# A helical minibinder against a bacterial HEPN domain

The target was a bacterial HEPN domain-containing protein: MTEEVAALVKYRLQAAQDSLEEAELLLKEEKYRGAMNRVYYSMFYATLALLATRQLSAAKHSGVMSLFHKEFVKAGVFPKEVAKFLTIAFDLRTKSDYKDVMAPAKERVEELLGDAKVFVAKSREVAEELLTMRNVDNSSSGLESTGLIRGFTL

The starting binder had 87 residues: MEDLEDISLEEIFEILKEAAEEPENEEKSKQVYELVEIVIERLEEEDIDEKKEDRLKALAFRILYAFDDKRYEEASEIVDEFIEILQ

Backbone model:
């Protein structure tokens, strides 16, 4: 179980990093709408990695946002000042989906790409910390000392 | 304050706009996060178009961060946009 969670977290963090690199390439080629799309997905995949540390999932993008806010931001596990970068990108995505909008300016893409790099780095840091805490808790001998069956967790 | 489980959306929006106009009122400011969560939960209970639901939830999250950033005029404007789309 713990190894499967760690593997999923690592996979999703890699997808987040890949999306950042794709955003940089698209920005370099002046493909601003595409770059912004990759910026959003970089933070979305990082958020999915965070949710995986708690074995949480949602079918809809807005459900992922709701879980992230409740379980990480409100809980104080993830800093609000970084979390807002995802909210900004989500707002832009939903605005584009809801009505026609112009392609974003280069400077806007550059700003949000920088923000996404901060978000992904913080997400990796938090996710890795949470995985380390799970490993420490699982390796504790406290439950074994009390006579609980080894490997059976309540 | 009373039990928020029975609060209407109209009452929620009124409180959010009042909180934006009177940021020194700690009682209303403390309720913002909980009130917005109630809005989000009610949106998930409604059978509405997915694009409309996503848009409304995005606005709800923006309200939270506008309050956190003390951008109260923006928060009030977002509430108005939310109400317009909901109608």
């Amino acid at each position: 179980m713990t190894e499967e969670v760690a593997a999923l977290v690592k996979y999703r963090l890699q997808a987040a990093q890949d999306s950042l690199e794709e955003a940089e390439l698209l920005l370099k080629e002046e493909k601003y709408r595409g770059a912004m799309n990759r910026v959003y997905y970089s933070m979305f995949y990082a958020t999915l990695a965070l949710l995986a540390t708690r074995q949480l999932s949602a079918a809809k993008h807005s459900g992922v946002m709701s879980l992230f806010h409740k379980e990480f931001v409100k809980a104080g596990v993830f800093p609000k000042e970084v979390a807002k970068f995802l909210t900004i990108a989500f707002d832009l995505r939903t605005k584009s989906d809801y009505k026609d909008v112009m392609a974003p300016a280069k400077e806007r893409v550059e700003e949000l790409l920088g923000d996404a790099k901060v978000f992904v780095a913080k997400s990796r840091e938090v996710a890795e910390e949470l995985l380390t805490m799970r490993n420490v808790d699982n390796s504790s001998s406290g439950l074994e000392s009390t006579g609980l069956i080894r490997g059976f967790t309540l | 304050m009373e039990d928020l489980e029975d609060i209407s959306l109209e009452e929620i929006f009124e409180i959010l706009k009042e909180a934006a106009e009177e940021p020194e009122n700690e009682e209303k400011s403390k309720q913002v996060y909980e009130l917005v969560e109630i809005v989000i939960e009610r949106l998930e209970e409604e059978d509405i178009d997915e694009k409309k639901e996503d848009r409304l939830k995005a606005l709800a999250f923006r309200i939270l961060y506008a309050f956190d950033d003390k951008r109260y005029e923006e928060a009030s404007e977002i509430v108005d946009e939310f109400i317009e789309i909901l109608q």

The site was mostly helical. On the target, S62 and S66 offered hydrogen bonds, M65, H69 and F90 offered packing surfaces, and D91 lay among several lysines. The binder laid its third helix across this face, with its second helix alongside.

All structures and effects on binding here were a model's predictions, plausible perhaps, but never measured. Each candidate added mutations to the template, the best binder so far, and was compared with it.

## The third helix and the target's S62

The first candidate, R55K with Y65F, scored far below the template. The binder's R55 had formed a salt bridge with target D91 and hydrogen bonds to its backbone and to T94, while Y65 had rested against target K80, K84 and T87. The mutant could not be placed reliably. Lysine offers fewer hydrogen bonds than arginine and phenylalanine lacks tyrosine's hydroxyl, so either loss might have mattered.

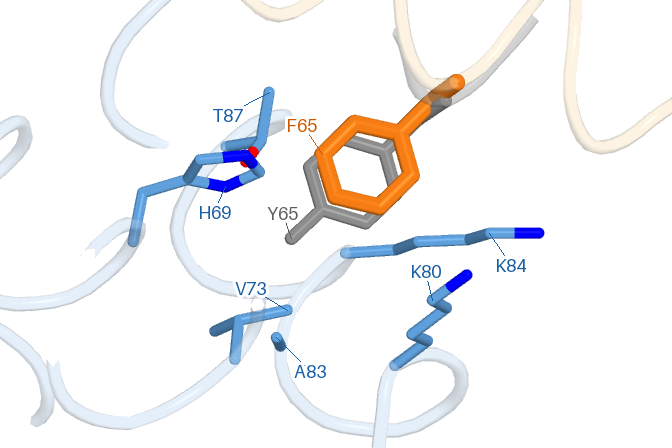
Y65F near target H69, K80, K84 and T87, with the old side chain gray, the new one orange and target residues blue. Dashes in these pictures mark polar contacts in a single prediction; some don't hold up in repeat predictions, and the text doesn't count them.

K57V was more likely to bind, by the model, and became the template. Valine gave up lysine's hydrogen bond to target S62 but still packed there, and the binder's D54 gained bonds to the target's S62 backbone and R93. The shorter side chain probably let D54 settle closer.

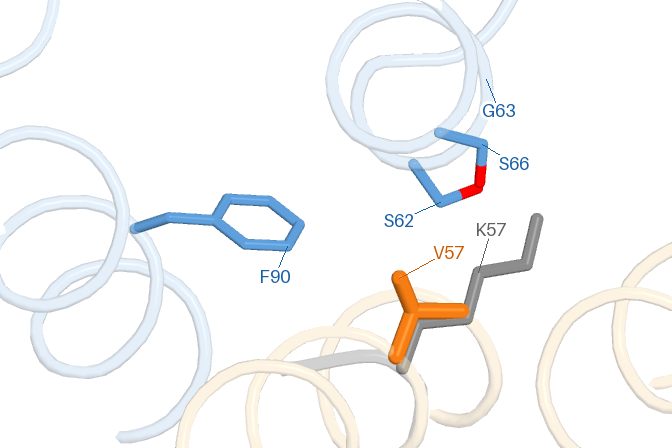
K57V beside target S62, S66 and F90.

Combining K51W with V57I scored below the new template. Tryptophan lay against target Y98 instead of D97, and isoleucine still met S62. The binder's D54 and R55 both lost hydrogen bonds to the target backbone, suggesting that added bulk had shifted the helix.

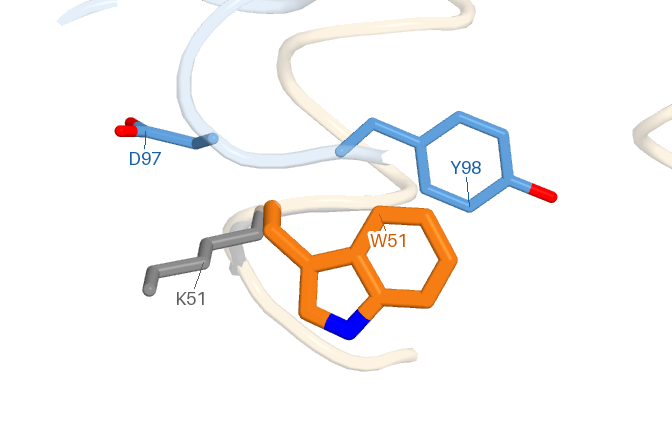
K51W beside target D97 and Y98.

With E50Q, K52R and E53R, the binder was less likely to bind, by the model. Positions 50 and 52 changed their contacts little, but R53 put a positive charge beside target K60, where glutamate had made a salt bridge. The binder's D54 also lost its bonds to target S62 and R93. Repulsion was a plausible cause.

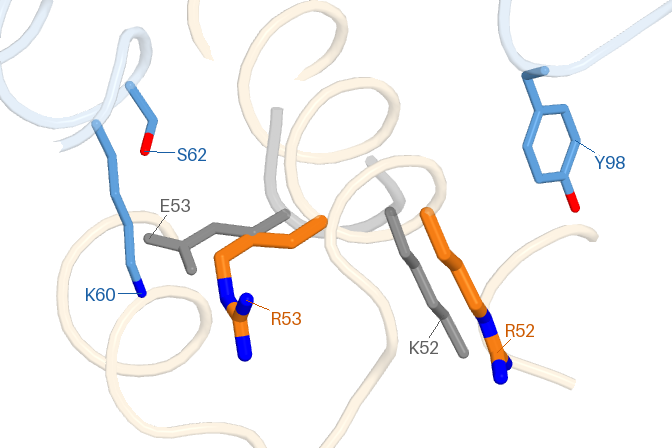
E53R and K52R near target K60, S62 and Y98.

## Around the target's F90 and S66

E44M, K52I and A58L together scored far below the template. Methionine replaced a hydrogen bond to target S66 with packing on S62 and G63, and isoleucine lost touch with Y98. Leucine retained target F90 and D91 but not T94. As the binder's D54 and R55 also lost bonds, leucine may have wedged the surfaces apart.

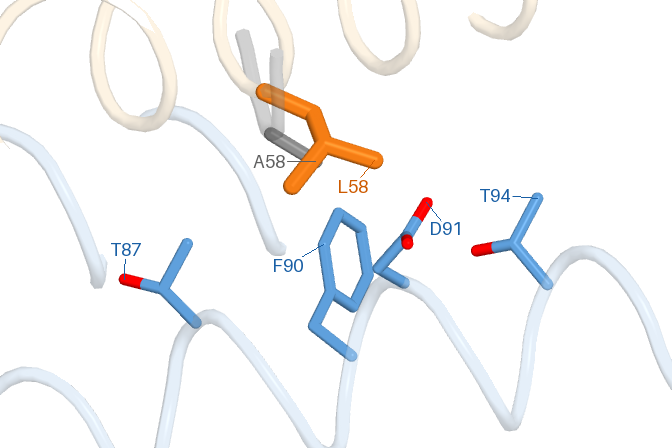
A58L facing target F90, D91 and T94.

The candidate with E50S and V57T scored level with the template, which was retained. Serine dropped a glancing contact with target K60. Threonine, similar in size to valine, touched target S62 and F90, although the binder's D54 lost one hydrogen bond. A small polar residue seemed tolerable at 57.

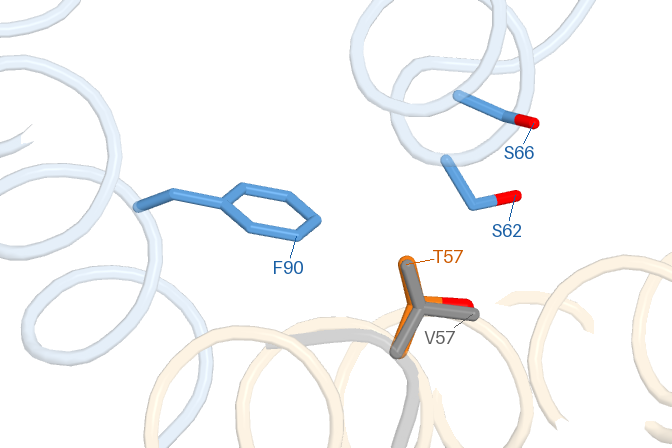
V57T beside target S62, S66 and F90.

E37Y, V57W and I85Y made the binder much less likely to bind, by the model. Y37 exchanged a salt bridge with target K74 for packing on H69, K70 and K74, while Y85 only grazed Y98. Tryptophan spread across target S62 and S66, and the binder's D54 lost both hydrogen bonds to S62, perhaps through crowding.

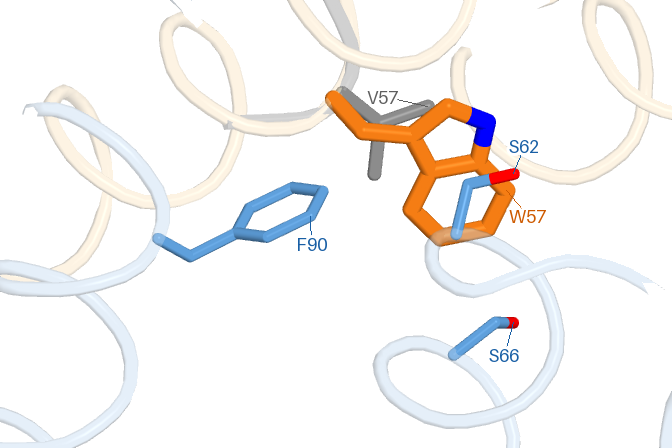
V57W beside target S62, S66 and F90.

E44D alone scored about the same as the template and was not kept. The shorter acid traded a hydrogen bond to target S66 for a salt bridge with K60, and the binder's Y65 gained contact with target H69. These changes apparently balanced.

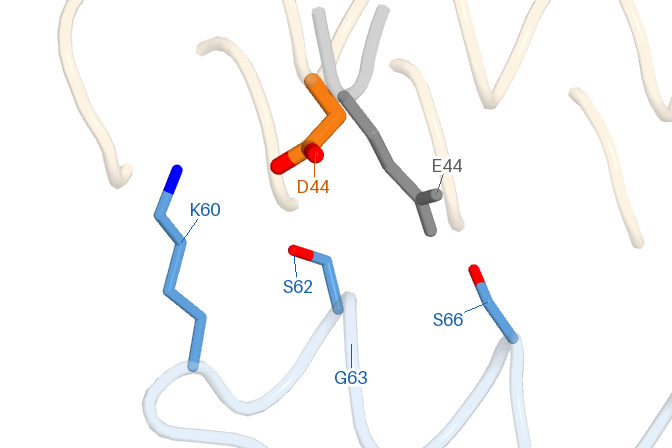
E44D among target K60, S62 and S66.

The pair E37R and A58V scored below the template. Arginine lost the salt bridge to target K74, a like charge, and found no lasting partner. Valine touched target F90, D91 and T94, just as alanine had. The lost charge pair was the more visible cost, though valine's bulk could have contributed.

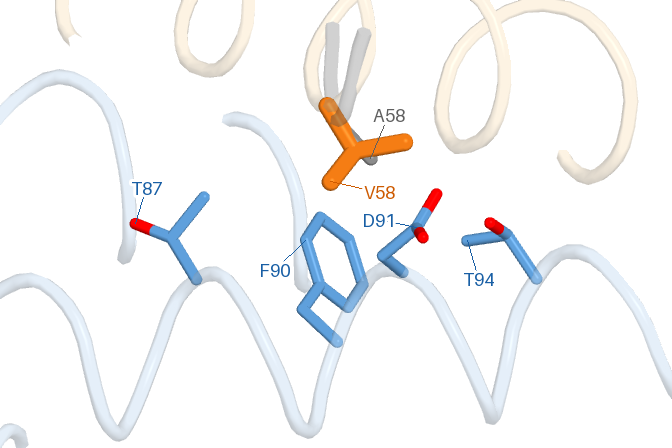
A58V facing target F90, D91 and T94.

## The surface around the target's H69

F61L with I85V scored above the template and replaced it. Leucine kept phenylalanine's contact with target H69 but not M65, and valine no longer reached Y98. The contacts did not explain the gain, since they only became fewer.

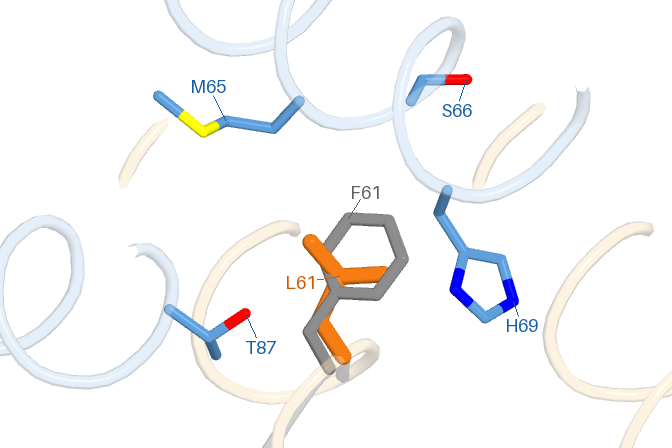
F61L near target M65, S66 and H69.

By the model, adding E37Y, E44Q and D68Y made binding more likely, and all three were carried forward. Y37 gave up the salt bridge to target K74 but packed on H69 and K74 and hydrogen-bonded to the H69 backbone. Q44 kept the bond to target S66 and added one to the S62 backbone, which an amide can donate and a carboxylate cannot. Y68 replaced a salt bridge with packing on target K80. The binder's Y65 also gained a hydrogen bond to target H69 and packing on H69 and A83. No single mutation could be credited.

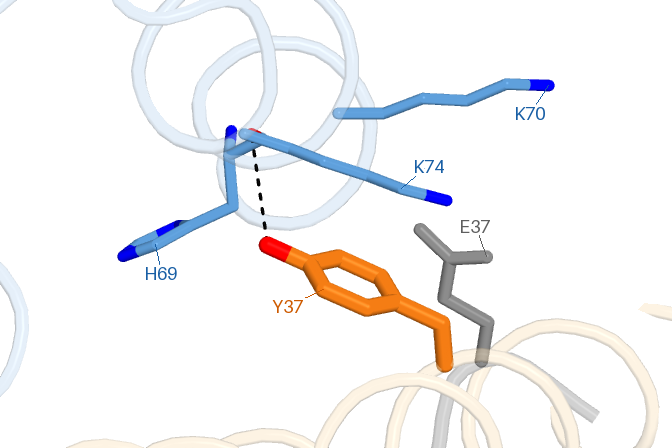
E37Y beside target H69, K70 and K74.

Y37F, I48T and K51N left the score essentially unchanged, and the template stayed. Phenylalanine lost the backbone hydrogen bond but packed on target S66, H69 and K70, while the binder's E41 paired with K70, possibly compensating. Position 48 remained out of contact, and N51 only brushed target D97 and Y98.

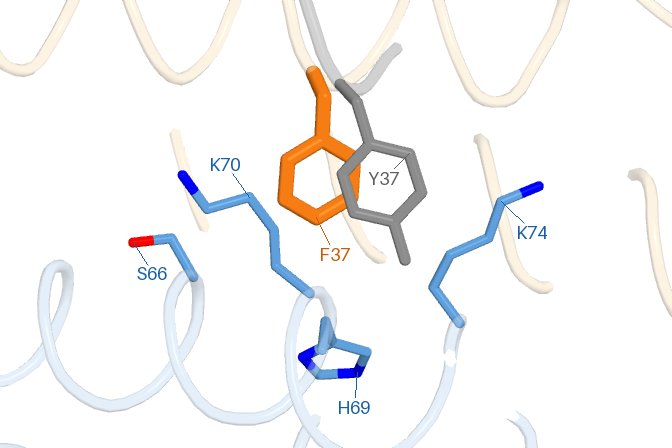
Y37F among target S66, H69, K70 and K74.

## Along the length of the third helix

A candidate carrying E50F, K51F and Y65F scored far below the template. The rings at 50 and 51 lay against target K60 and D97, charged partners poorly suited to them. F65 kept all of tyrosine's packing but lost the hydrogen bond to target H69. The hydroxyl may have mattered, though its removal was never tested alone.

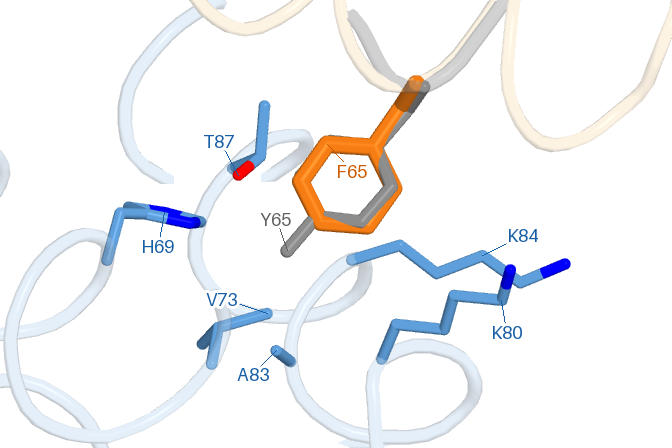
Y65F among target H69, K80, A83, K84 and T87.

V57F with Y65S was also far less likely to bind, by the model. Phenylalanine reached target H61, S62, M65 and F90, but the binder's D54 lost its bond to the S62 backbone. Serine merely skimmed target T87 and I88, abandoning the broad patch that tyrosine had covered. Both crowding at 57 and a gap at 65 were plausible costs.

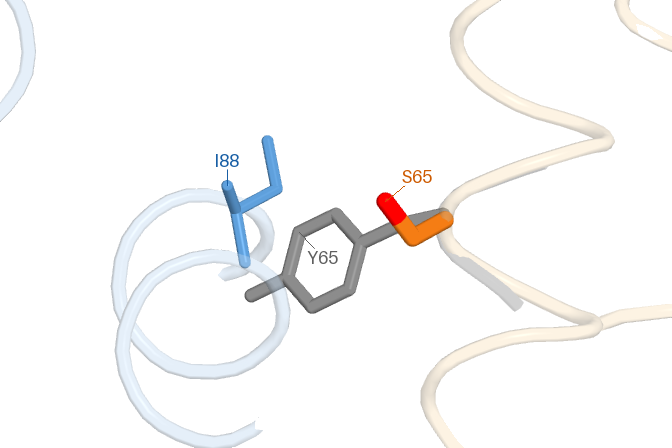
Y65S near target I88, with the old binder laid onto the new pose.

Together, I40L, A58I and Y68D scored below the template. Position 40 still only grazed target S66, D68 restored the salt bridge with K80, and isoleucine added contact with T94. However, the binder's Q44 and D54 both lost their bonds to the target's S62 backbone, again suggesting that bulk at 58 displaced the helix.

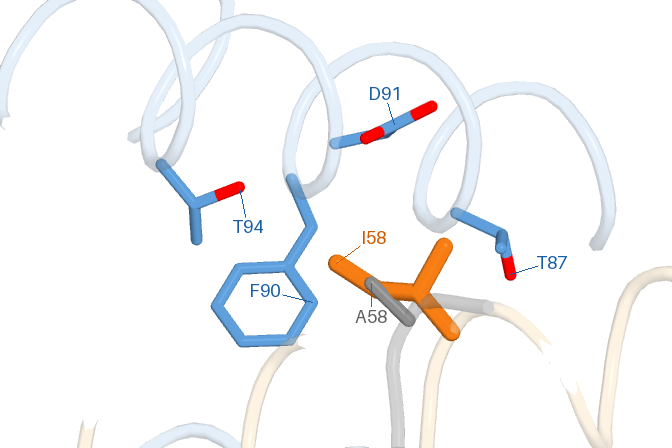
A58I facing target F90, D91 and T94.

## The whole interface

The best design carried E37Y, E44Q, K57V, F61L, D68Y and I85V. It scored far above the starting binder, with a confidently predicted interface.

Its sequence was: MEDLEDISLEEIFEILKEAAEEPENEEKSKQVYELVYIVIERLQEEDIDEKKEDRLVALALRILYAFYDKRYEEASEIVDEFIEVLQ

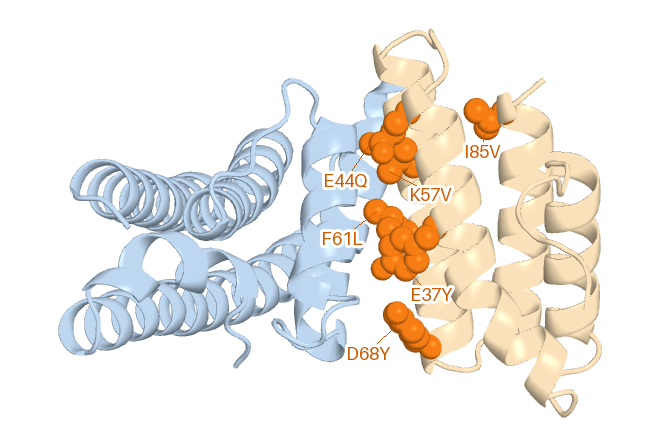
The final complex, with the target pale blue, the binder pale orange and the mutated side chains as orange spheres.

The predictions favored a close-fitting third helix held by polar contacts. The binder's E53 paired with target K60, D54 with S62 and R93, and R55 and R62 with D91, while Q44 bonded to S62 and S66. Small side chains suited the middle: valine or perhaps threonine at 57, and alanine at 58. Further along, the preferred design set leucine at 61 and an aromatic ring at 37 against target H69, with tyrosine at 65 spanning H69 to T87 and another at 68 on K80.

The predictions argued against bulk at binder positions 57 and 58, replacing Y65, and positive charges facing target K60 or K74, although each of these came with other mutations. Every candidate that lost the hydrogen bond from the binder's D54 to the target's S62 backbone scored below its template, so the model appeared to value that close fit over extra packing.